Designing an antibody against ribosomal protein bS6

The target is small ribosomal subunit protein bS6, from the Terrabacteria group.

Target sequence: MRQYELMCILNPDLEESRIDEIVNRFQEIVRNNGGEVQGVDKWGKKRLAYPIKRFHDGYYVVMNFTGNNELLKELDRIAKITEENLRHIIVRRD

Starting antibody Fv, numbered sequentially along each chain: VH: QVQLKQSGPGLVQPGGSLSITCTVSGFSLTSYSVHWVRQSPGKGLEWLGVILSSGRTDYNTPFTSRLSINKDNSKSQVFFKMNSLQSNDTAIYYCARNEQLEIEVIKYWGQGTLVTVSA VL: DIQMTQSPVILSVSPGERVSFSCRASQSISNKLHWYQQRTNGSPRLLIKYASTLESGIPSRFSGSGSGTDFTLSINSVESEDIADYYCQQSDLMPRTFGAGTKLELK

Here is the predicted structure of the unmutated complex.
């Protein structure tokens, strides 16, 4: 088990309830695949330096968690097929 | 009892550096974010930046080149450092913690640190 | 950046009067508006979050309303302990920004 960080940029026009649903789904993937969610930071809406899919703002979320390679593959897969997710990166932190 | 206690006041020469330590109690820095806000006669309350529970930082654009926020989770301390101070940086500097579930809502404030920049 | 404009600069009232504080955003911030009280020599104190939600421990004489660009903080019966500066702050778009404040004083 290693320490990781997921940073997402979500569609800035989402209602808060939809943001919470997406974030909760990511948390459940971590828990259901043997990981532990260490924290979630809903940073909020920020102006982007470059547009992503025509959006000039993005809603930033950071999740810290523990996991293994199998968990990372599943989380990355789900993040990629989440339409409201404009961009994400998973970085090792330990 | 959530508390944020700041290191004492400072006198800084123009071009000098400011360092403030915010020591927290009643919560973990791994679960909460800490914001920095200053208050001056000229600009009022001004949000400077935040260090997230993850350790990531976000700085207000005018300060990105001279502001650094770090923390030590095990010591319950947040470190604020700003370089190249000038007279208009004279202000009371606050550290503050977010509301329990809303990182964007600032609730608990330190006592403030008066920083005076003089020739 | 989103500019927050508060008016008036000073409110002078007698104890027991109803007062209202105005805050206007330079663009829509939905309900992402928070109100703070600051007494002389004190730190800011959160009163209202998300335009209208009263923070725990804040007297019920305080209330907030509005959405979009126009927001109001109200005290339905001013008490001497309410003498302070009042600030609005938006959290819709980074960076967070504050209004210049309204001073409440007794006649």
């Amino acid at each position: 088990m290693r320490q990781y960080e997921l940073m997402c940029i979500l569609n800035p026009d989402l209602e808060e309830s939809r943001i919470d649903e997406i974030v909760n789904r990511f948390q459940e993937i971590v828990r259901n695949n043997g990981g532990e969610v260490q924290g979630v930071d809903k940073w909020g809406k920020k102006r982007l330096a470059y547009p992503i899919k025509r959006f000039h703002d993005g809603y930033y979320v950071v999740m810290n968690f523990t996991g293994n390679n199998e968990l990372l593959k599943e989380l990355d897969r789900i993040a990629k097929i989440t339409e409201e997710n404009l961009r994400h990166i998973i970085v090792r932190r330990d | 009892q959530v508390q944020l206690k700041q290191s004492g006041p400072g006198l800084v020469q123009p071009g000098g550096s400011l360092s403030i330590t915010c020591t927290v109690s009643g919560f973990s820095l791994t679960s909460y974010s800490v914001h920095w806000v200053r208050q001056s006669p000229g600009k009022g309350l001004e949000w400077l930046g935040v260090i997230l529970s993850s350790g990531r930082t976000d700085y207000n654009t005018p300060f990105t080149s001279r502001l650094s926020i770090n923390k030590d989770n095990s010591k319950s301390q947040v470190f604020f450092k700003m370089n190249s101070l000038q007279s208009n940086d004279t202000a009371i500097y606050y550290c503050a913690r977010n509301e329990q579930l809303e990182i964007e809502v600032i609730k608990y404030w330190g006592q403030g640190t008066l920083v005076t920049v003089s020739a | 950046d989103i500019q927050m404009t508060q008016s008036p600069v000073i409110l002078s009232v007698s104890p027991g009067e109803r007062v209202s504080f105005s805050c206007r955003a330079s663009q829509s911030i939905s309900n992402k508006l928070h109100w703070y009280q600051q007494r002389t020599n004190g730190s800011p104190r959160l009163l209202i979050k998300y335009a209208s939600t009263l923070e725990s421990g804040i007297p019920s004489r305080f209330s907030g309303s509005g959405s979009g660009t126009d927001f109001t903080l109200s005290i339905n019966s001013v008490e001497s302990e309410d003498i302070a500066d009042y600030y609005c702050q938006q959290s819709d778009l980074m960076p967070r920004t504050f209004g210049a404040g309204t001073k409440l004083e007794l006649k």

Every structure and every effect on binding described here is computed, not measured in an experiment.

1. The first variant is heavy Ser53Asn + Ser54Arg, in CDR-H2. Both serines hydrogen bond to target Asp41 through the backbone, and Ser53 adds a side-chain bond. Predicted binding is weaker, so the starting design stays. The model cannot place this variant confidently. Larger side chains may crowd the loop's hold on Asp41, but neither mutation can be blamed individually.

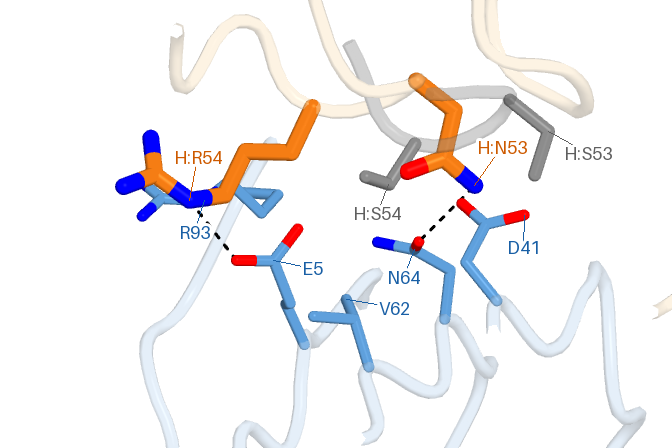
Heavy Ser53Asn + Ser54Arg near target Glu5, Asp41, Val62, Asn64 and Arg93, with old side chains in gray, new ones in orange and target residues in blue. Only one of the repeated predictions is pictured each time, with dashes for its possible hydrogen bonds; the description keeps to bonds found in a majority of the models.

2. Heavy Ser53Asp + Asp58Leu changes the same Ser53 along with Asp58, which packs on target Trp43 and forms a salt bridge with target Lys46. By the model, this variant is less likely to bind, and it is dropped. No reliable pose emerges, though chemistry suggests two possible costs: Asp53 would bring a negative charge beside target Asp41, and leucine cannot pair with Lys46.

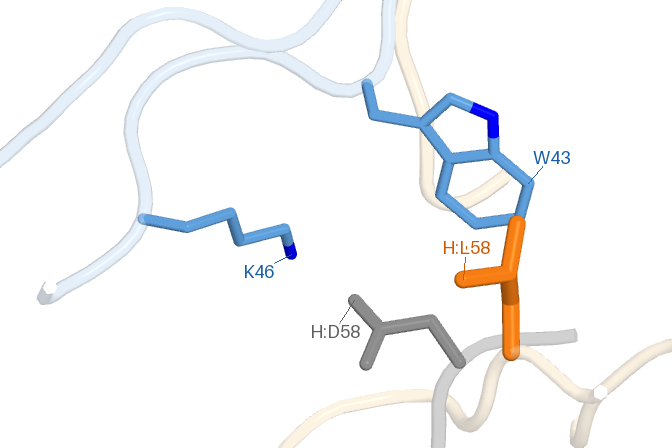
Heavy Asp58Leu with target Trp43 and Lys46.

3. Heavy Ser53Ile + Asp58Asn revisits the serine bonded to target Asp41 and the aspartate that meets target Trp43 and Lys46. Predicted binding is again weaker than at the start, and the pair is set aside. The pose is uncertain. Isoleucine has no hydroxyl to offer Asp41, while asparagine keeps aspartate's shape without its charge, and either loss could matter.

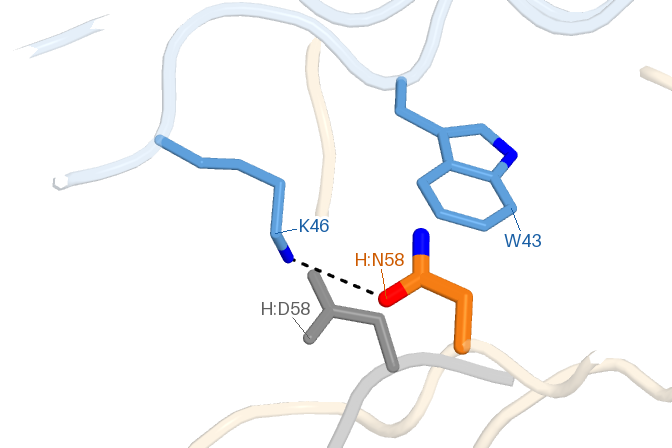
Heavy Asp58Asn with target Trp43 and Lys46.

4. Light Lys32Ala shortens a CDR-L1 residue that forms a salt bridge with Glu16, on a target helix. The model rates the variant less likely to bind, so the lysine stays. There is no trustworthy pose to inspect, but alanine has neither the reach nor the charge to pair with Glu16, which suggests that the bridge is useful.

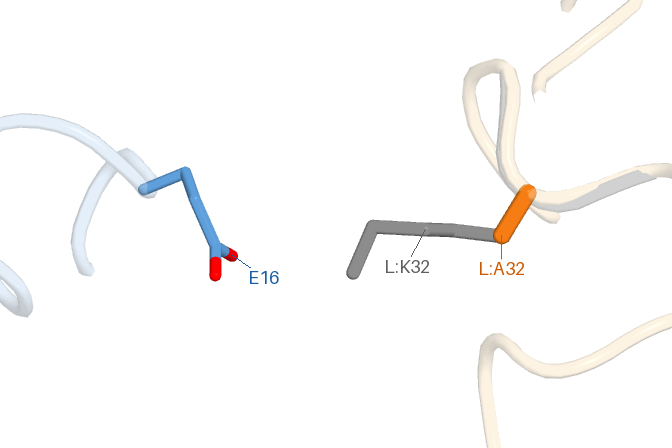
Light Lys32Ala, laid onto the earlier design's pose, with target Glu16.

5. Heavy Leu101Ser replaces a CDR-H3 leucine that has no consistent contact with the target. Predicted binding is stronger, and this becomes the best design so far. The serine makes no lasting contact either, so the contacts do not explain the gain. A small polar residue might simply suit the loop's shape or exposure better.

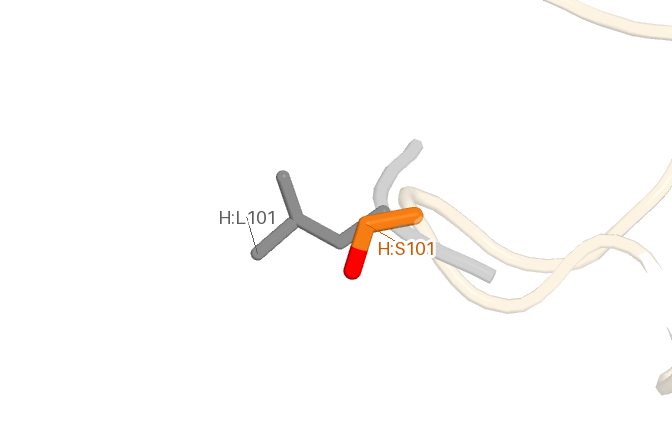
Heavy Leu101Ser, with no target residue close enough to be drawn.

6. Heavy Arg56Asn alters a CDR-H2 arginine that lies against target Glu5 and Trp43 and forms a salt bridge with Glu5. Predicted binding is much weaker, and Arg56 is retained. The model finds no convincing pose for the variant. Arginine probably does double duty here, laying its long side chain against the tryptophan while its charge meets the glutamate. Short, neutral asparagine is poorly equipped for either job.

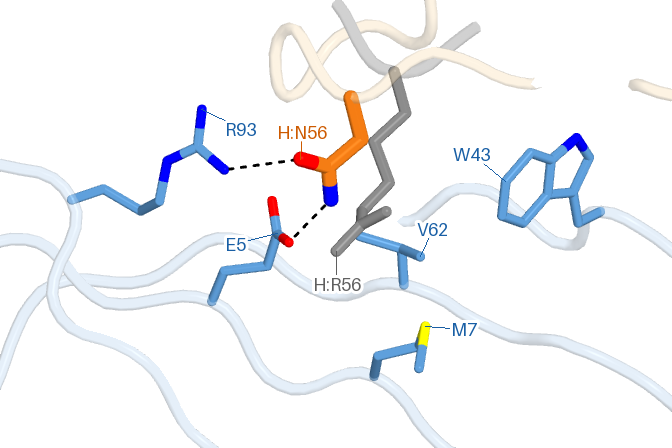
Heavy Arg56Asn with target Glu5, Met7, Trp43, Val62 and Arg93.

7. Next is heavy Ser54Val. In the best design so far, this serine hydrogen bonds to target Asp41 through both backbone and side chain. The variant is more likely to bind, by the model, and is carried forward. Valine keeps the backbone bond and packs on target Asp41, Val62 and Asn64. A compact nonpolar group on this patch of strands appears to be worth more than the lost hydroxyl.

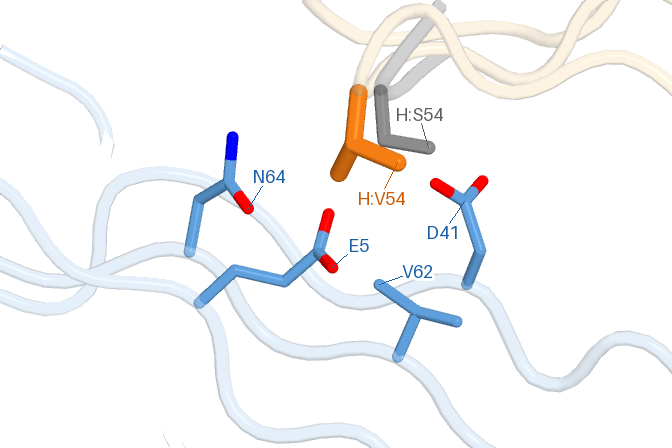
Heavy Ser54Val with target Glu5, Asp41, Val62 and Asn64.

8. Light Leu93Tyr puts an aromatic ring in CDR-L3, where the leucine rests against target Lys45 and Lys46. Predicted binding weakens, so the leucine is kept. Tyrosine packs only on Lys45, and the pose shifts. Heavy Ser53 gains a hydrogen bond to target Asn64, heavy Val54 reaches target Glu5, and light Asp92 gains a backbone bond with Lys45, but Val54 loses its backbone bond to target Asp41. Leucine may fit the lysines' hydrocarbon stems better, without displacing the rest of the antibody.

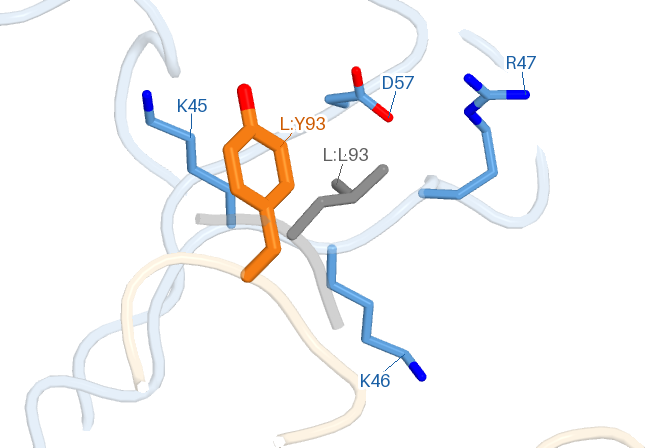
Light Leu93Tyr with target Lys45, Lys46, Arg47 and Asp57.

9. Heavy Glu102Asp + Ile103Thr changes neighbors in CDR-H3. In the best design so far, Glu102 only grazes target Lys42, and Ile103 has no persistent contact. The pair gives stronger predicted binding, and both mutations are kept. Asp102 now packs on Lys42, while Thr103 still has no regular partner. The shorter acid may sit more snugly against the lysine, but the gain cannot be assigned to either mutation alone.

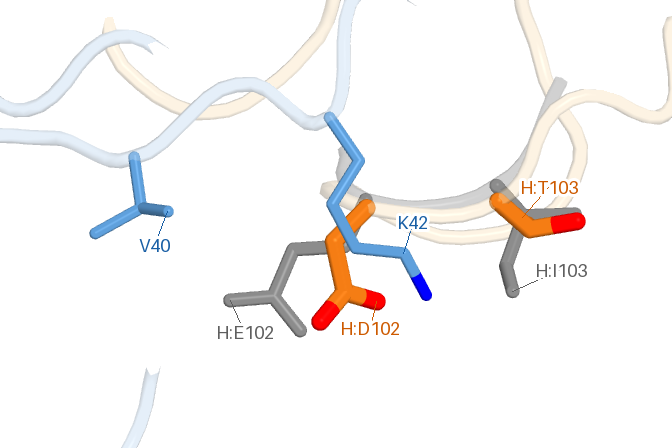
Heavy Glu102Asp + Ile103Thr with target Val40 and Lys42.

10. Heavy Leu52Tyr enlarges a CDR-H2 residue that packs on target Asp41 and Trp43. The model finds this variant far less likely to bind, and it goes no further. Tyrosine still meets Trp43 but no longer packs on Asp41, and heavy Asp58 loses both its hydrogen bond and its packing with Trp43. The likely problem is shape, with the ring disturbing how neighboring residues fit around the tryptophan.

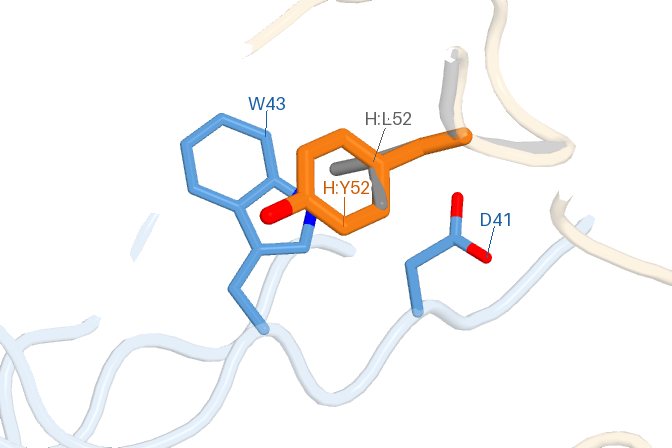
Heavy Leu52Tyr with target Asp41 and Trp43.

11. Heavy Glu104Asn swaps out a CDR-H3 glutamate that sits close to another negative charge, target Glu16. Predicted binding strengthens, making this the best design so far. The asparagine just brushes target Glu16 and Tyr59. Elsewhere, light Lys32 now packs on Glu16 and heavy Arg56 on target Met7. Since the new residue touches so little, relief of charge repulsion is the most plausible reason.

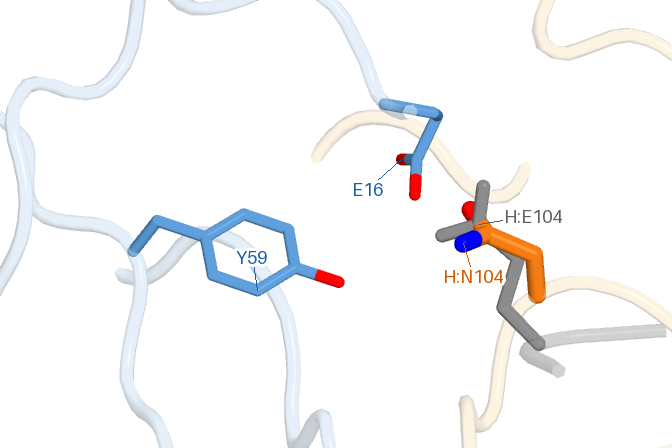
Heavy Glu104Asn with target Glu16 and Tyr59.

12. Light Ser52Thr adds a methyl group to a CDR-L2 residue with no sustained target contact. Predicted binding is essentially unchanged, and the serine stays. Threonine does not engage the target either, as seems reasonable for a conservative mutation outside the contact surface.

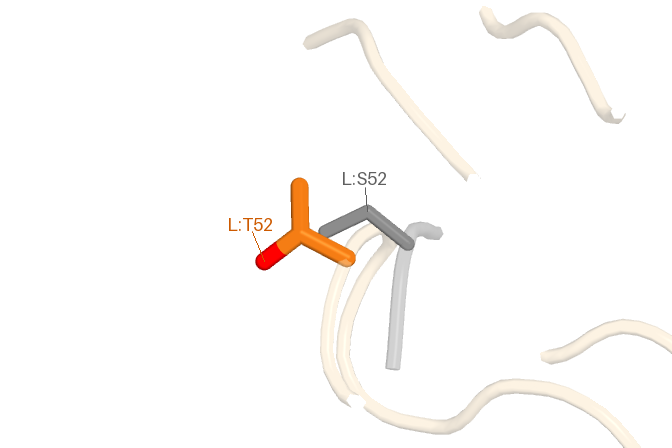
Light Ser52Thr, with no target residue close enough to be drawn.

13. Heavy Ser33Gly removes a CDR-H1 side chain that hydrogen bonds to target Asp41. By the model, the variant is more likely to bind, and it becomes the best design so far. Glycine makes only glancing contact with Asp41, so the contacts alone do not account for the result. Extra room or backbone freedom may help the surrounding loops settle around the aspartate.

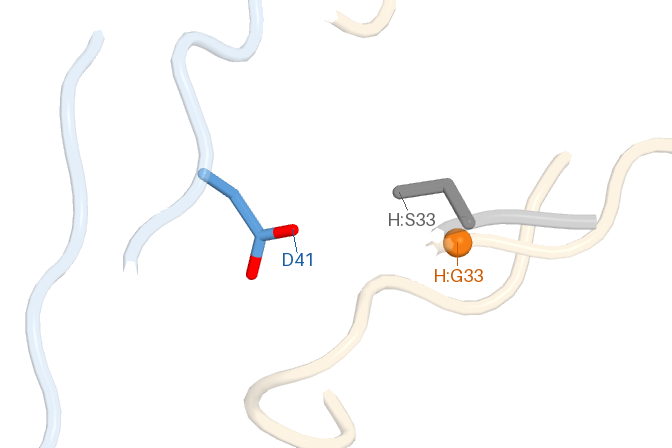
Heavy Ser33Gly with target Asp41.

14. Heavy Leu52Ile moves the branch point of the side chain that lies on target Asp41 and Trp43. Predicted binding is much weaker, so Leu52 remains. Isoleucine keeps those contacts and also reaches target Val62, while heavy Ser101 gains a hydrogen bond to the backbone of target Val40. However, heavy Asp58 loses its hydrogen bond to Trp43, just as it does with tyrosine at position 52. Leucine's exact shape may help keep that bond aligned, and added contacts do not seem to compensate.

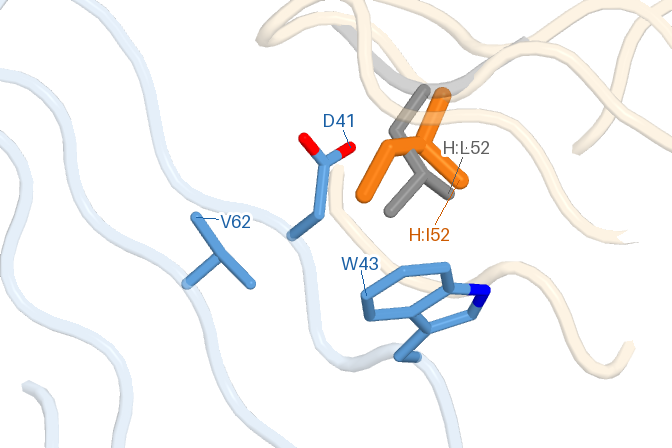
Heavy Leu52Ile with target Asp41, Trp43 and Val62.

15. Heavy Asp58Tyr tests position 58 by itself. The aspartate packs on target Trp43, hydrogen bonds to it and forms a salt bridge with target Lys46. This variant is far less likely to bind, according to the model, and is discarded. Tyrosine only packs on Lys46, giving up the salt bridge and the contact with Trp43. A short carboxylate seems well suited to serving both partners, which also fits the earlier variants carrying leucine or asparagine here.

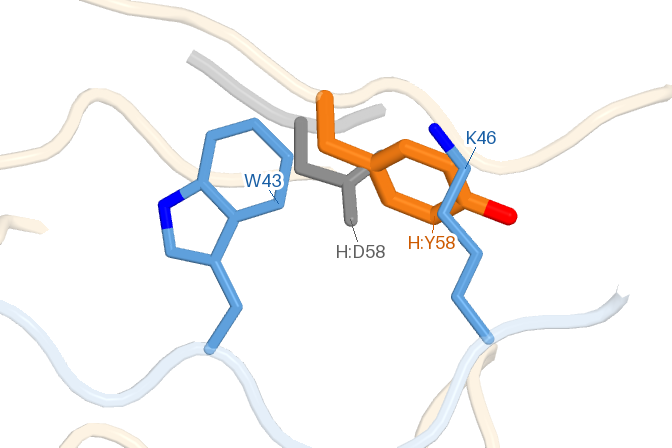
Heavy Asp58Tyr with target Trp43 and Lys46.

16. Heavy Leu52Phe + Asp58Arg changes the leucine on target Asp41 and Trp43 together with the aspartate bonded to target Trp43 and Lys46. Predicted binding falls sharply, and neither mutation is kept. Phe52 retains the leucine's packing partners. Arg58 packs on Trp43 and Lys46, but loses the hydrogen bond and puts a positive charge beside the lysine. Heavy Ser101 and Thr103 also lose the backbone bonds they have by now formed with target Lys42, and light Lys32 stops packing on target Glu16. Charge reversal is a plausible cause, though the change of shape at position 52 could also contribute.

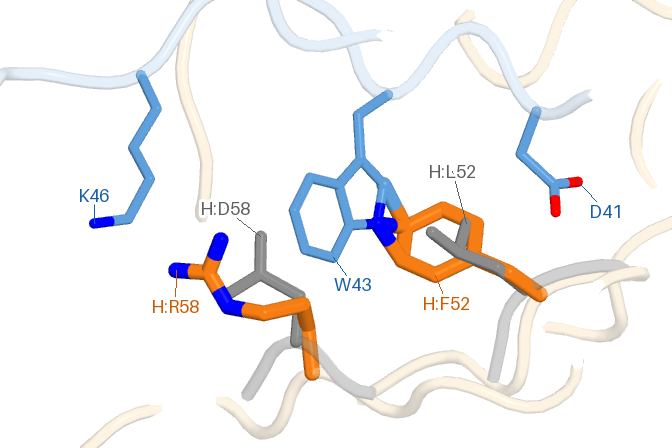
Heavy Leu52Phe + Asp58Arg with target Asp41, Trp43 and Lys46.

17. Heavy Val54Pro replaces a valine that now packs on target Asp41, Val62, Met63 and Asn64, with backbone hydrogen bonds to Asp41 and Asn64. The model predicts weaker binding, so the valine stays. Proline packs on target Glu5, Val62 and Asn64 but makes neither backbone bond. Elsewhere, heavy Thr30 bonds to Asn64, heavy Ser31 bonds to the backbone of target Gln38, and heavy Leu52 reaches Val62. Proline has no backbone NH to donate and restricts the loop's shape, which probably costs more than these contacts return.

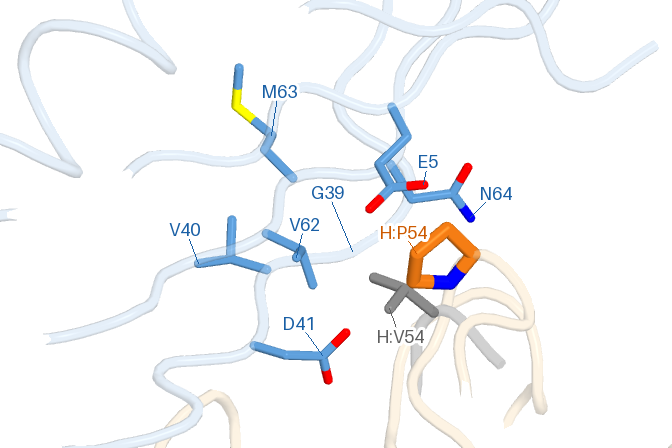
Heavy Val54Pro with target Glu5, Gly39, Val40, Asp41, Val62, Met63 and Asn64.

The best design overall is variant 13, which carries heavy Ser33Gly + Ser54Val + Leu101Ser + Glu102Asp + Ile103Thr + Glu104Asn and an unchanged light chain. Its predicted binding is much stronger than the starting design's, and the model is confident of its interface.

Final sequence: VH: QVQLKQSGPGLVQPGGSLSITCTVSGFSLTSYGVHWVRQSPGKGLEWLGVILSVGRTDYNTPFTSRLSINKDNSKSQVFFKMNSLQSNDTAIYYCARNEQSDTNVIKYWGQGTLVTVSA VL: DIQMTQSPVILSVSPGERVSFSCRASQSISNKLHWYQQRTNGSPRLLIKYASTLESGIPSRFSGSGSGTDFTLSINSVESEDIADYYCQQSDLMPRTFGAGTKLELK

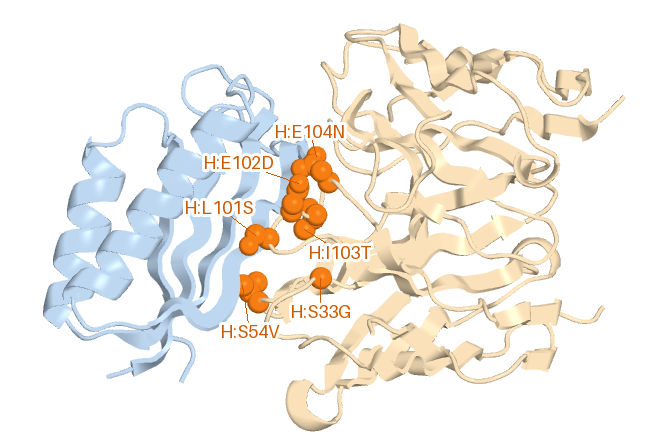
The whole final complex, with the target in pale blue, the antibody in pale orange and the side chains that differ from the start as orange spheres.

The predictions favor a binder built around the target strand from Val40 to Lys46, with CDR-H2 fitted closely to Asp41 and Trp43. They favor leucine at heavy 52, a long positive arginine at heavy 56 for target Glu5 and Trp43, and a short negative aspartate at heavy 58 for target Trp43 and Lys46. Heavy 54 does best with a compact nonpolar side chain against target Val62 and a backbone free to hydrogen bond. Heavy Ser53 bonds to Asp41 and looks worth keeping, although it is never mutated alone. Glycine is preferred to serine at heavy 33.

In CDR-H3, the model favors small polar residues. In the final complex, heavy Ser101 and Thr103 pair their backbones with target Lys42, Asp102 packs on it, and neutral Asn104 avoids a repulsion with target Glu16. On the light chain, positive Lys32 suits Glu16 and aliphatic Leu93 suits target Lys45 and Lys46. Light Asp92 forms a salt bridge with Lys45, while light Met94 and Arg96 bond to the target backbone, though these positions are untested.

The predictions argue against aromatic rings at heavy 52, heavy 58 and light 93, isoleucine at heavy 52, proline at heavy 54 and an acid at heavy 104. They also disfavor giving up the salt bridges to target Glu5, Glu16 and Lys46, or gaining contacts at the expense of the hydrogen bond between heavy Asp58 and target Trp43.